User: How does a binder grip a surface where exposed prolines and other nonpolar side chains lie among charged ones, many of them on loops? My target is a DUF1993 domain-containing protein, and I have a minibinder of 74 residues.

Target: MSLSMHAASAEIYARMLRNLLTWLDKAEGHAQARSFDSAAFLNTKLSPDMLTFGKQVAIASEVARLAVARLGAVELPAAQGSDESFEGLRVRVRDAIGFVEGVSPQQLAGSAERPLVVPQRQGDPLHFTGQTFLQQWSLPNFFFHVTTAYALLRQAGVELGKADFLGAMA

Starting binder: GKKYYESDEFSPEVRKELRKAAELAREGGDNPAEAYARMREAVKDMSPEDRIAVMDFLAYVLMFNDDDDDFEFV

The predicted pose of the binder on its target:
């Protein structure tokens, strides 16, 4: 029995994005318990040359959307939500979950071998198969941003542990 | 260096629409839904593959404006 492309992409992204929603809830609870506005988390950075917490969440969501759209060869709809408020971030993350879960296993069947391209700021497109794209570019990129978002909340004192990152085990 | 939309891997028609996508992203940063709607209309008669490529690039550049440098993925 082999791993399907749907299991290796959409299902991973959706599960982690659901975990991320719970971190947003904990961050708001943390701020409320300490009588400050959760908006204070939005512009925090791990380093001066890295993106803000809000952007880390938004980019993680967009990486997931783009990955599943590319693998399924489907047109990407406009993203919803924003990175300027916690409610905007929740809308963005939920929108991404809805999109990636809306692409069926059948739409992703055969994508491992299919050629695809990824934009870059300058130069020709980056060239992958669906498998090498997922393994070398998309999953590492997604977890980079999700982990950075987690770390920013943890550094700020939000009570997140590894169990929050991994999510509920069935 | 050479802009993504100047790549010879794209036809002249696709390059034109990719350039328009970059311009729309710069102009429509405050209203990305309008940029999507305008671009979707502009590419509606292209092949499905070309429409997907152009809309994919629009999504990419809307994530970051042209003034964002090497830090857009960190």
């Amino acid at each position: 029995m082999s791993l399907s492309m749907h299991a290796a992409s959409a299902e991973i992204y959706a599960r982690m994005l659901r975990n991320l929603l719970t971190w947003l809830d904990k961050a708001e609870g943390h701020a409320q318990a300490r009588s400050f506005d959760s908006a204070a988390f939005l512009n925090t950075k791990l380093s001066p040359d890295m993106l803000t917490f809000g952007k880390q969440v938004a980019i993680a969501s967009e990486v997931a959307r783009l990955a599943v759209a590319r693998l399924g060869a489907v047109e990407l709809p406009a993203a919803q939500g924003s990175d300027e408020s916690f409610e905007g971030l929740r809308v963005r993350v939920r929108d991404a979950i809805g999109f990636v879960e809306g692409v069926s296993p059948q739409q992703l069947a055969g994508s491992a071998e299919r050629p695809l391209v990824v934009p870059q700021r300058q130069g020709d497109p980056l060239h992958f198969t669906g498998q090498t794209f997922l393994q070398q570019w998309s999953l590492p990129n997604f977890f980079f941003h999700v982990t950075t978002a987690y770390a920013l909340l943890r550094q700020a004192g939000v009570e997140l542990g590894k169990a929050d990152f991994l999510g509920a085990m069935a | 260096g050479k802009k993504y939309y100047e790549s010879d891997e794209f036809s002249p028609e696709v390059r034109k629409e990719l350039r328009k996508a970059a311009e729309l992203a710069r102009e429509g940063g405050d209203n990305p839904a309008e940029a999507y709607a305008r671009m979707r209309e502009a590419v509606k008669d292209m092949s499905p593959e070309d429409r997907i490529a152009v809309m994919d690039f629009l999504a990419y550049v809307l994530m970051f404006n042209d003034d964002d440098d090497d830090f857009e993925f960190v």

Reply: It has to cover the nonpolar patches while leaving nearby charges either solvated or paired. Every structure and binding outcome here comes from computation, not from experiment.

User: What does S7H do to the starting binder?

Reply: The binder's Ser7, in a loop, rests against the target's Asp124 and hydrogen-bonds to it. With histidine there, predicted binding is far weaker. The mutant has no reliable modelled placement, so its contacts are unknown, but a bulky ring may not fit where the small hydroxyl does.

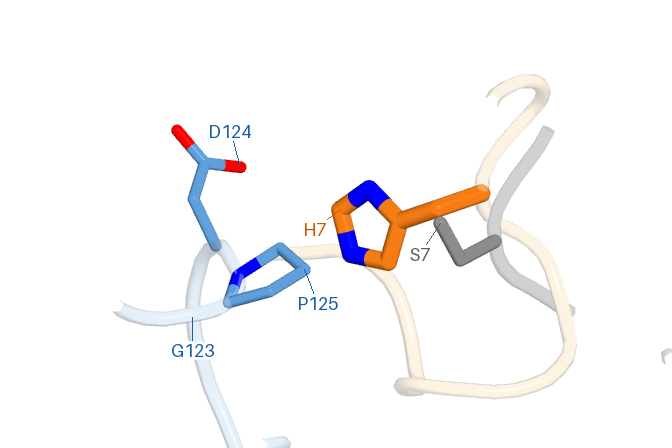
S7H beside target Asp124 and Pro125, with the old side chain gray, the new one orange and target residues blue. These views use one predicted model apiece and draw its polar contacts as dashes; the text follows the consensus of the predictions, so the two can differ.

User: And Y4V?

Reply: Tyr4, a binder loop residue, lies against the target's Pro119 and Pro125. The modelled interaction gets weaker. Valine touches target Pro119 and Gln120 but misses Pro125, and the binder's Tyr60 loses its hydrogen bond to the backbone of target Arg121. Valine is probably too short to span the prolines.

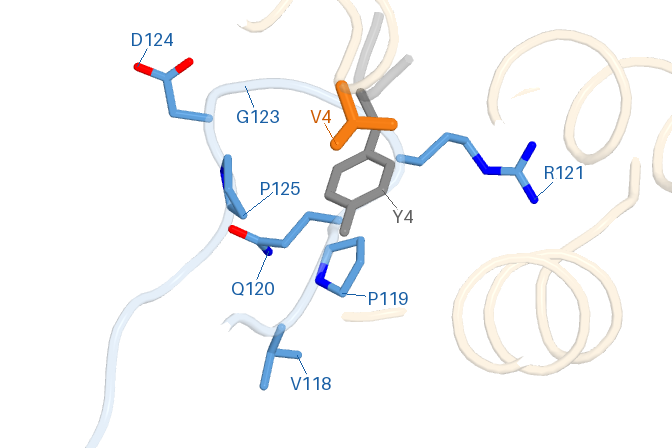
Y4V with target Pro119, Gln120 and Pro125.

User: What about D56E?

Reply: Asp56, on the binder's third helix, forms a salt bridge with the target's Arg70. Predicted affinity is lower for this mutant. Glutamate keeps the bridge and also reaches target Leu66, so the contacts don't explain the loss. A longer, more flexible side chain may cost more to hold in place.

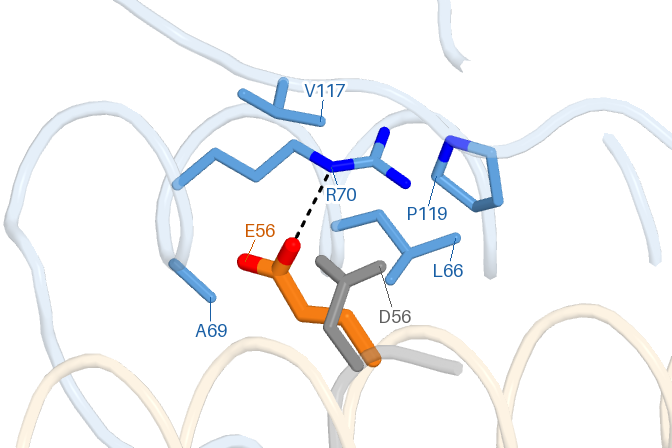
D56E near target Leu66 and Arg70.

User: How do Y4I and D8N fare together?

Reply: The binder's Tyr4 covers target Pro119 and Pro125, while its loop neighbor Asp8 only grazes target Asp124. The mutant is predicted to bind more weakly. Both new residues keep those contacts, but binder Ile52 loses target Val74 and Glu75, and binder Tyr60 loses Pro119. Neither substitution can be blamed alone.

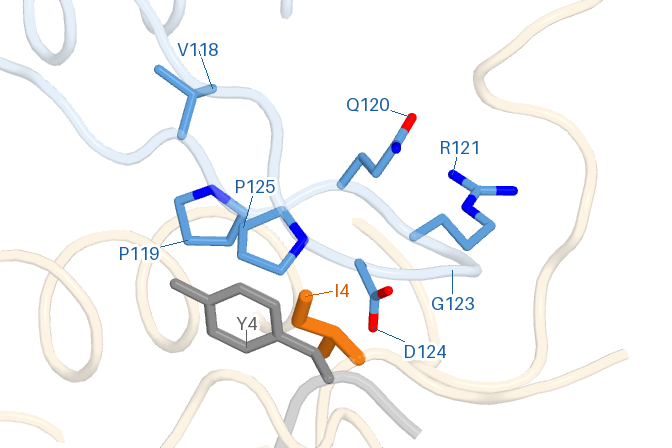
Y4I with target Pro119 and Pro125.

User: What happens with Y36F?

Reply: Tyr36, on the binder's second helix, sits against the target's Pro77 and Ala78. Predicted binding is stronger, making this the best design so far, and Y36F carries forward. Phenylalanine touches the same residues. Plausibly this nonpolar patch suits the ring but offers a hydroxyl little in return for the water it gives up.

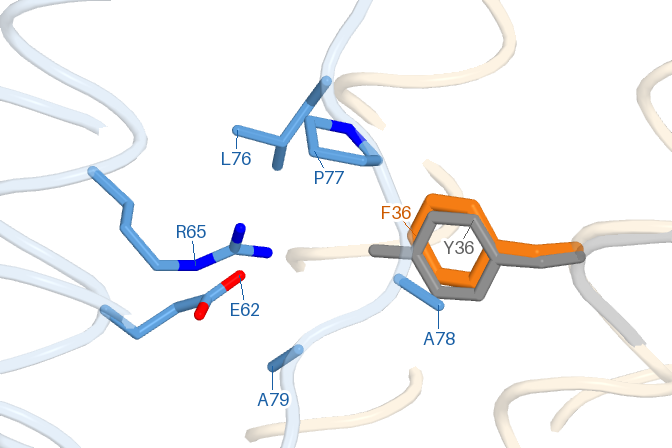
Y36F beside target Leu76, Pro77 and Ala78.

User: And F36V, at that same position?

Reply: The binder's Phe36 ring covers target Pro77 and Ala78. Valine lowers predicted affinity, so phenylalanine stays. The smaller side chain reaches only Ala78, which suggests that covering the proline matters.

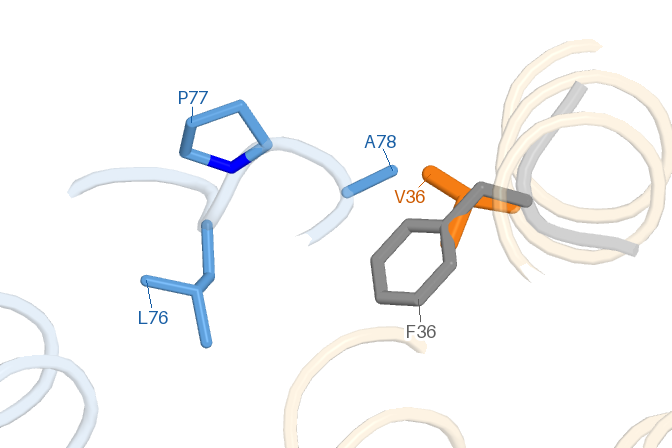
F36V with target Leu76, Pro77 and Ala78.

User: What comes of Y4F with M55I?

Reply: The binder's Tyr4 lies on target Pro119 and Pro125, and its Met55, on the third helix, leans on target Glu75. The modelled interaction gets much weaker. Phe4 keeps the prolines and adds target Gln120, whereas Ile55 leaves Glu75 and just brushes target Leu76. Losing methionine's reach, tyrosine's hydroxyl or both could be responsible.

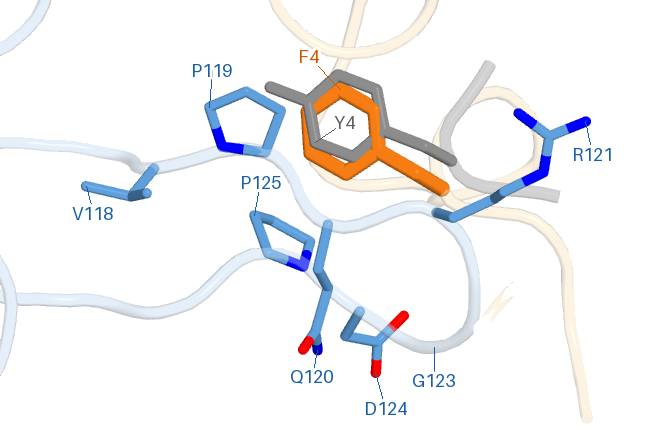
Y4F near target Pro119, Gln120 and Pro125.

User: How about K2Y with R40L?

Reply: The binder's Lys2, in a loop, makes a backbone hydrogen bond with target Gly123 and a salt bridge with Asp124. Its Arg40, on the second helix, pairs with target Glu75. Predicted affinity is far lower, and no trustworthy bound arrangement emerges. Removing positive partners for those target acids is a likely cause, though each substitution's share is unknown.

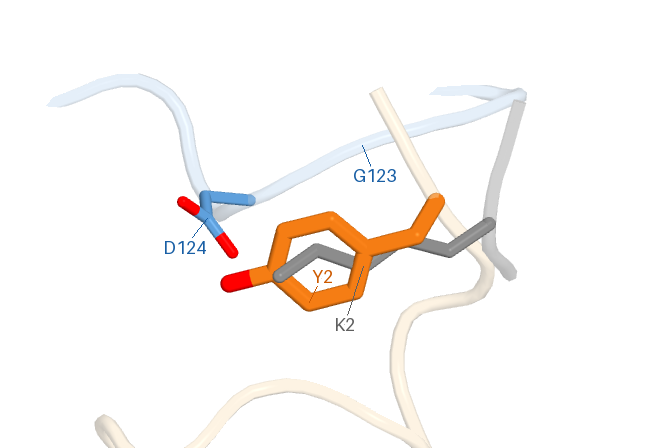
K2Y, overlaid on the earlier design's pose, with target Gly123 and Asp124.

User: And K3E with A33L?

Reply: The binder's Lys3, in a loop, and Ala33, on the second helix, only skim target Gly123 and Ala78, respectively. This mutant is predicted to bind far more weakly and cannot be placed with confidence. Such faint original contacts don't explain that, although the reversed charge or added bulk might.

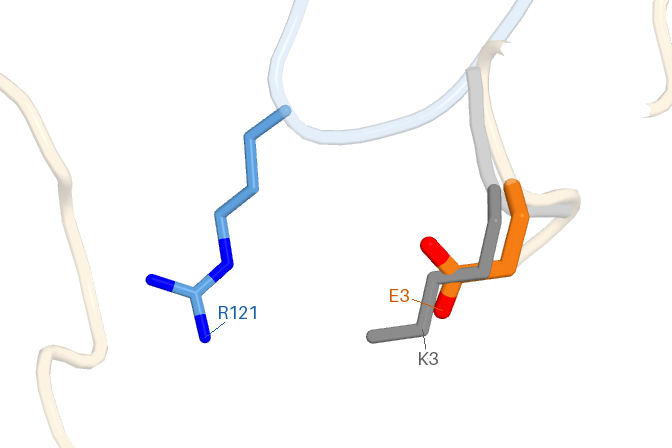
K3E with target Arg121.

User: What do R40Y and Y60T do?

Reply: The binder's Arg40 pairs with target Glu75, and its Tyr60, on the third helix, touches target Pro119 and hydrogen-bonds to the Arg121 backbone. Predicted binding is much weaker. The binder shifts, with Tyr40 hardly reaching Glu75 and Thr60 hydrogen-bonding to target Arg70 instead. That bond apparently cannot make up for the lost salt bridge and grip on the target loop.

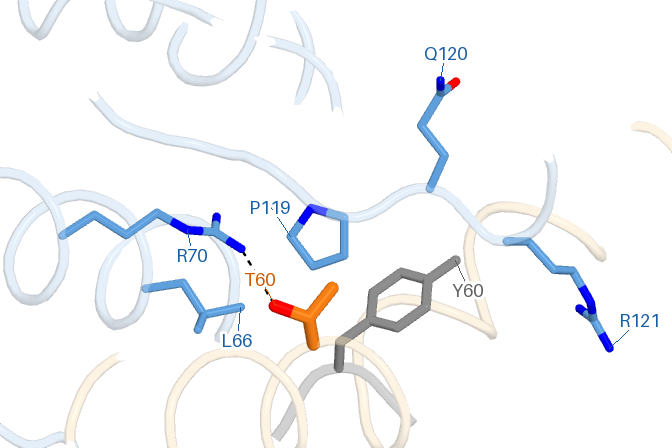
Y60T among target Arg70, Pro119 and Arg121.

User: What about R51P with F71I?

Reply: Arg51, on the binder's third helix, forms a salt bridge with target Glu75, while Phe71 in the binder's tail grazes target Asp49. The modelled interaction becomes far weaker, leaving no dependable pose. Proline removes the charge and may disrupt the helix, but F71I could contribute too.

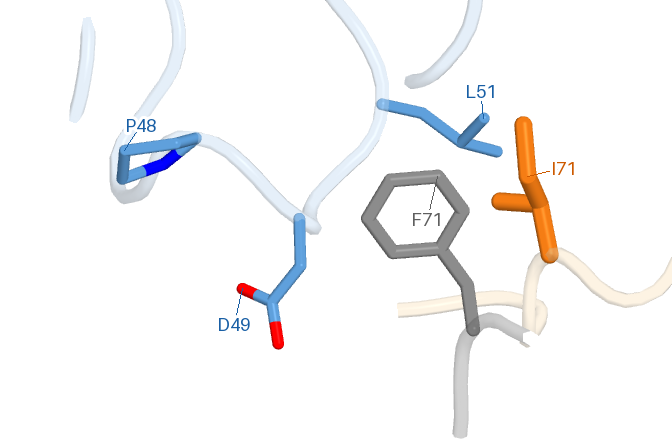
F71I near target Pro48, Asp49 and Leu51.

User: And Y4M alone?

Reply: The binder's Tyr4 ring spans target Pro119 and Pro125. With methionine, predicted affinity is lower. Both prolines remain in contact, so no lost partner accounts for it. A flexible chain may match them less well than tyrosine's flat, hydroxyl-bearing ring.

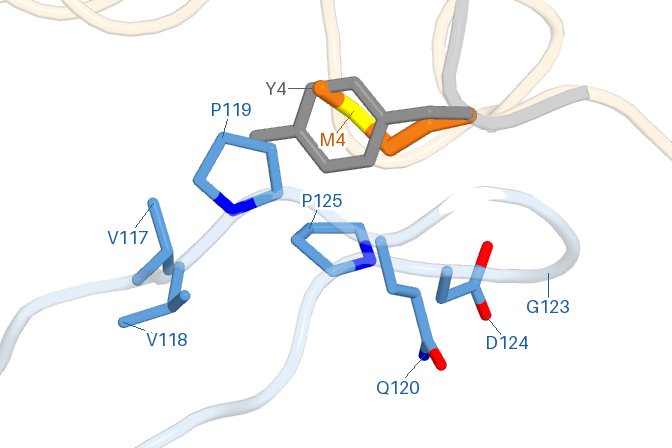
Y4M with target Pro119 and Pro125.

User: How does E9Y with F73K fare?

Reply: The binder's Glu9, in a loop, touches target Pro125 and hydrogen-bonds to His127, while lying against the similarly charged Asp124. Its Phe73, in the tail, has no steady partner. The mutant is predicted to bind more tightly and becomes the best design so far, with both substitutions joining Y36F.

Tyr9 lies against target Val117, Pro125 and His127, Lys73 meets target Leu51, and binder Phe36 now also reaches target Leu76. Relief of charge repulsion and wider nonpolar contact are plausible reasons, but the credit cannot be divided between the substitutions.

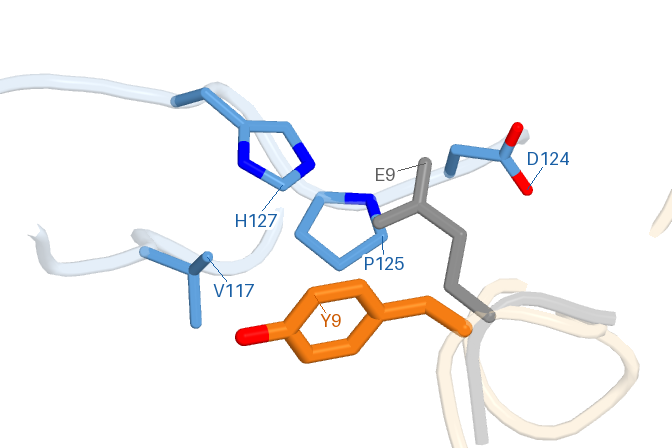
E9Y among target Val117, Asp124, Pro125 and His127.

User: What does V74Q do to that design?

Reply: The binder's terminal Val74 nestles against target Met50 and Phe144, and its backbone hydrogen-bonds to target Leu51 and Gln56. Predicted binding weakens. Glutamine still touches Phe144 and bonds to Leu51 and Gln56, but it loses Met50, and binder Lys73 leaves Leu51. A polar amide probably suits this nonpolar spot less well.

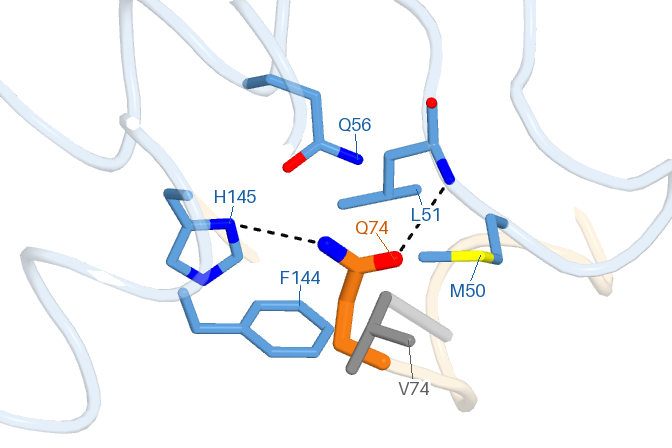
V74Q with target Met50, Leu51, Gln56 and Phe144.

User: And V74Q combined with P32E?

Reply: Pro32, on the binder's second helix, has no lasting target contact, while its Val74 sits on target Met50 and Phe144. Predicted affinity falls far below that of the best design so far. Gln74 makes the same contacts as in the single mutant and Glu32 finds no steady partner, but the binder shifts and its Tyr4 leaves target Pro119, Asp124 and Pro125. Since V74Q alone costs less, P32E seems to add harm, perhaps by altering the binder's shape.

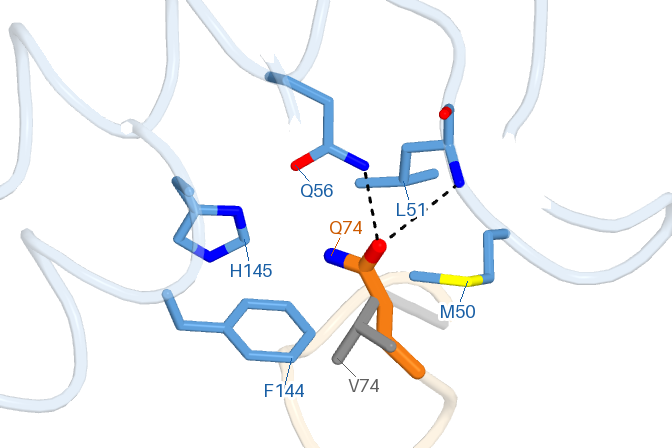
V74Q in the double mutant, near target Met50, Leu51 and Phe144.

User: What about I52E with V74L?

Reply: Ile52, on the binder's third helix, lies along the target loop from Ala73 to Glu75, and the binder's Val74 contacts target Met50 and Phe144. The modelled interaction gets much weaker. Glu52 trades that loop for a salt bridge with target Arg70, and binder Arg51 and Met55 lose Glu75. Leu74 keeps Phe144 but loses Met50 and the backbone hydrogen bonds. Either disruption could outweigh the new charge pair.

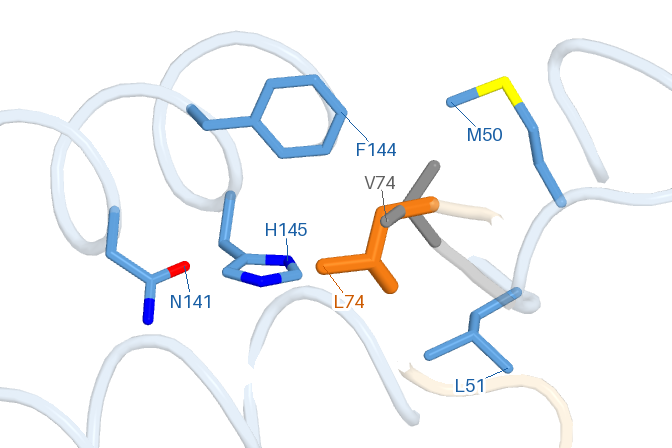
V74L beside target Met50, Leu51 and Phe144.

User: Which design is best overall?

Reply: It is the one carrying E9Y, Y36F and F73K, which is predicted to bind far more tightly than the starting binder.

Final binder: GKKYYESDYFSPEVRKELRKAAELAREGGDNPAEAFARMREAVKDMSPEDRIAVMDFLAYVLMFNDDDDDFEKV

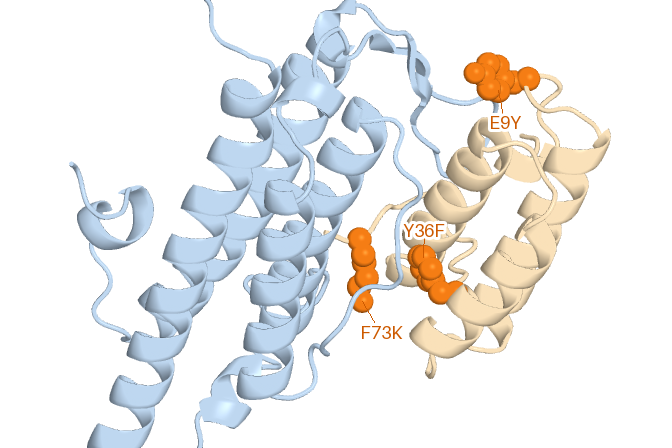
The final complex, with the target pale blue, the binder pale orange and the side chains changed by E9Y, Y36F and F73K as orange spheres.

User: So what does this target want from a binder?

Reply: The predictions favor aromatic rings on its exposed prolines: binder Tyr4 across Pro119 and Pro125, Tyr9 by Pro125, Tyr60 on Pro119, and Phe36, without a hydroxyl, on Pro77. They favor short polar partners too, with binder Ser7 at target Asp124 and binder Asp56 at target Arg70, and a compact nonpolar Val74 at the binder's end against target Met50 and Phe144.

Around target Glu75, they point to positive Arg40 and Arg51 and nonpolar Ile52 and Met55 on the binder. That evidence comes only from paired substitutions, as it does for binder Lys2, Tyr9, Tyr60 and Lys73.

The predictions disfavor replacing the rings with aliphatic side chains, enlarging the short polar residues or making the terminal valine polar. Removing positive charges near the target's acids, or substituting the binder's Pro32, also looks costly.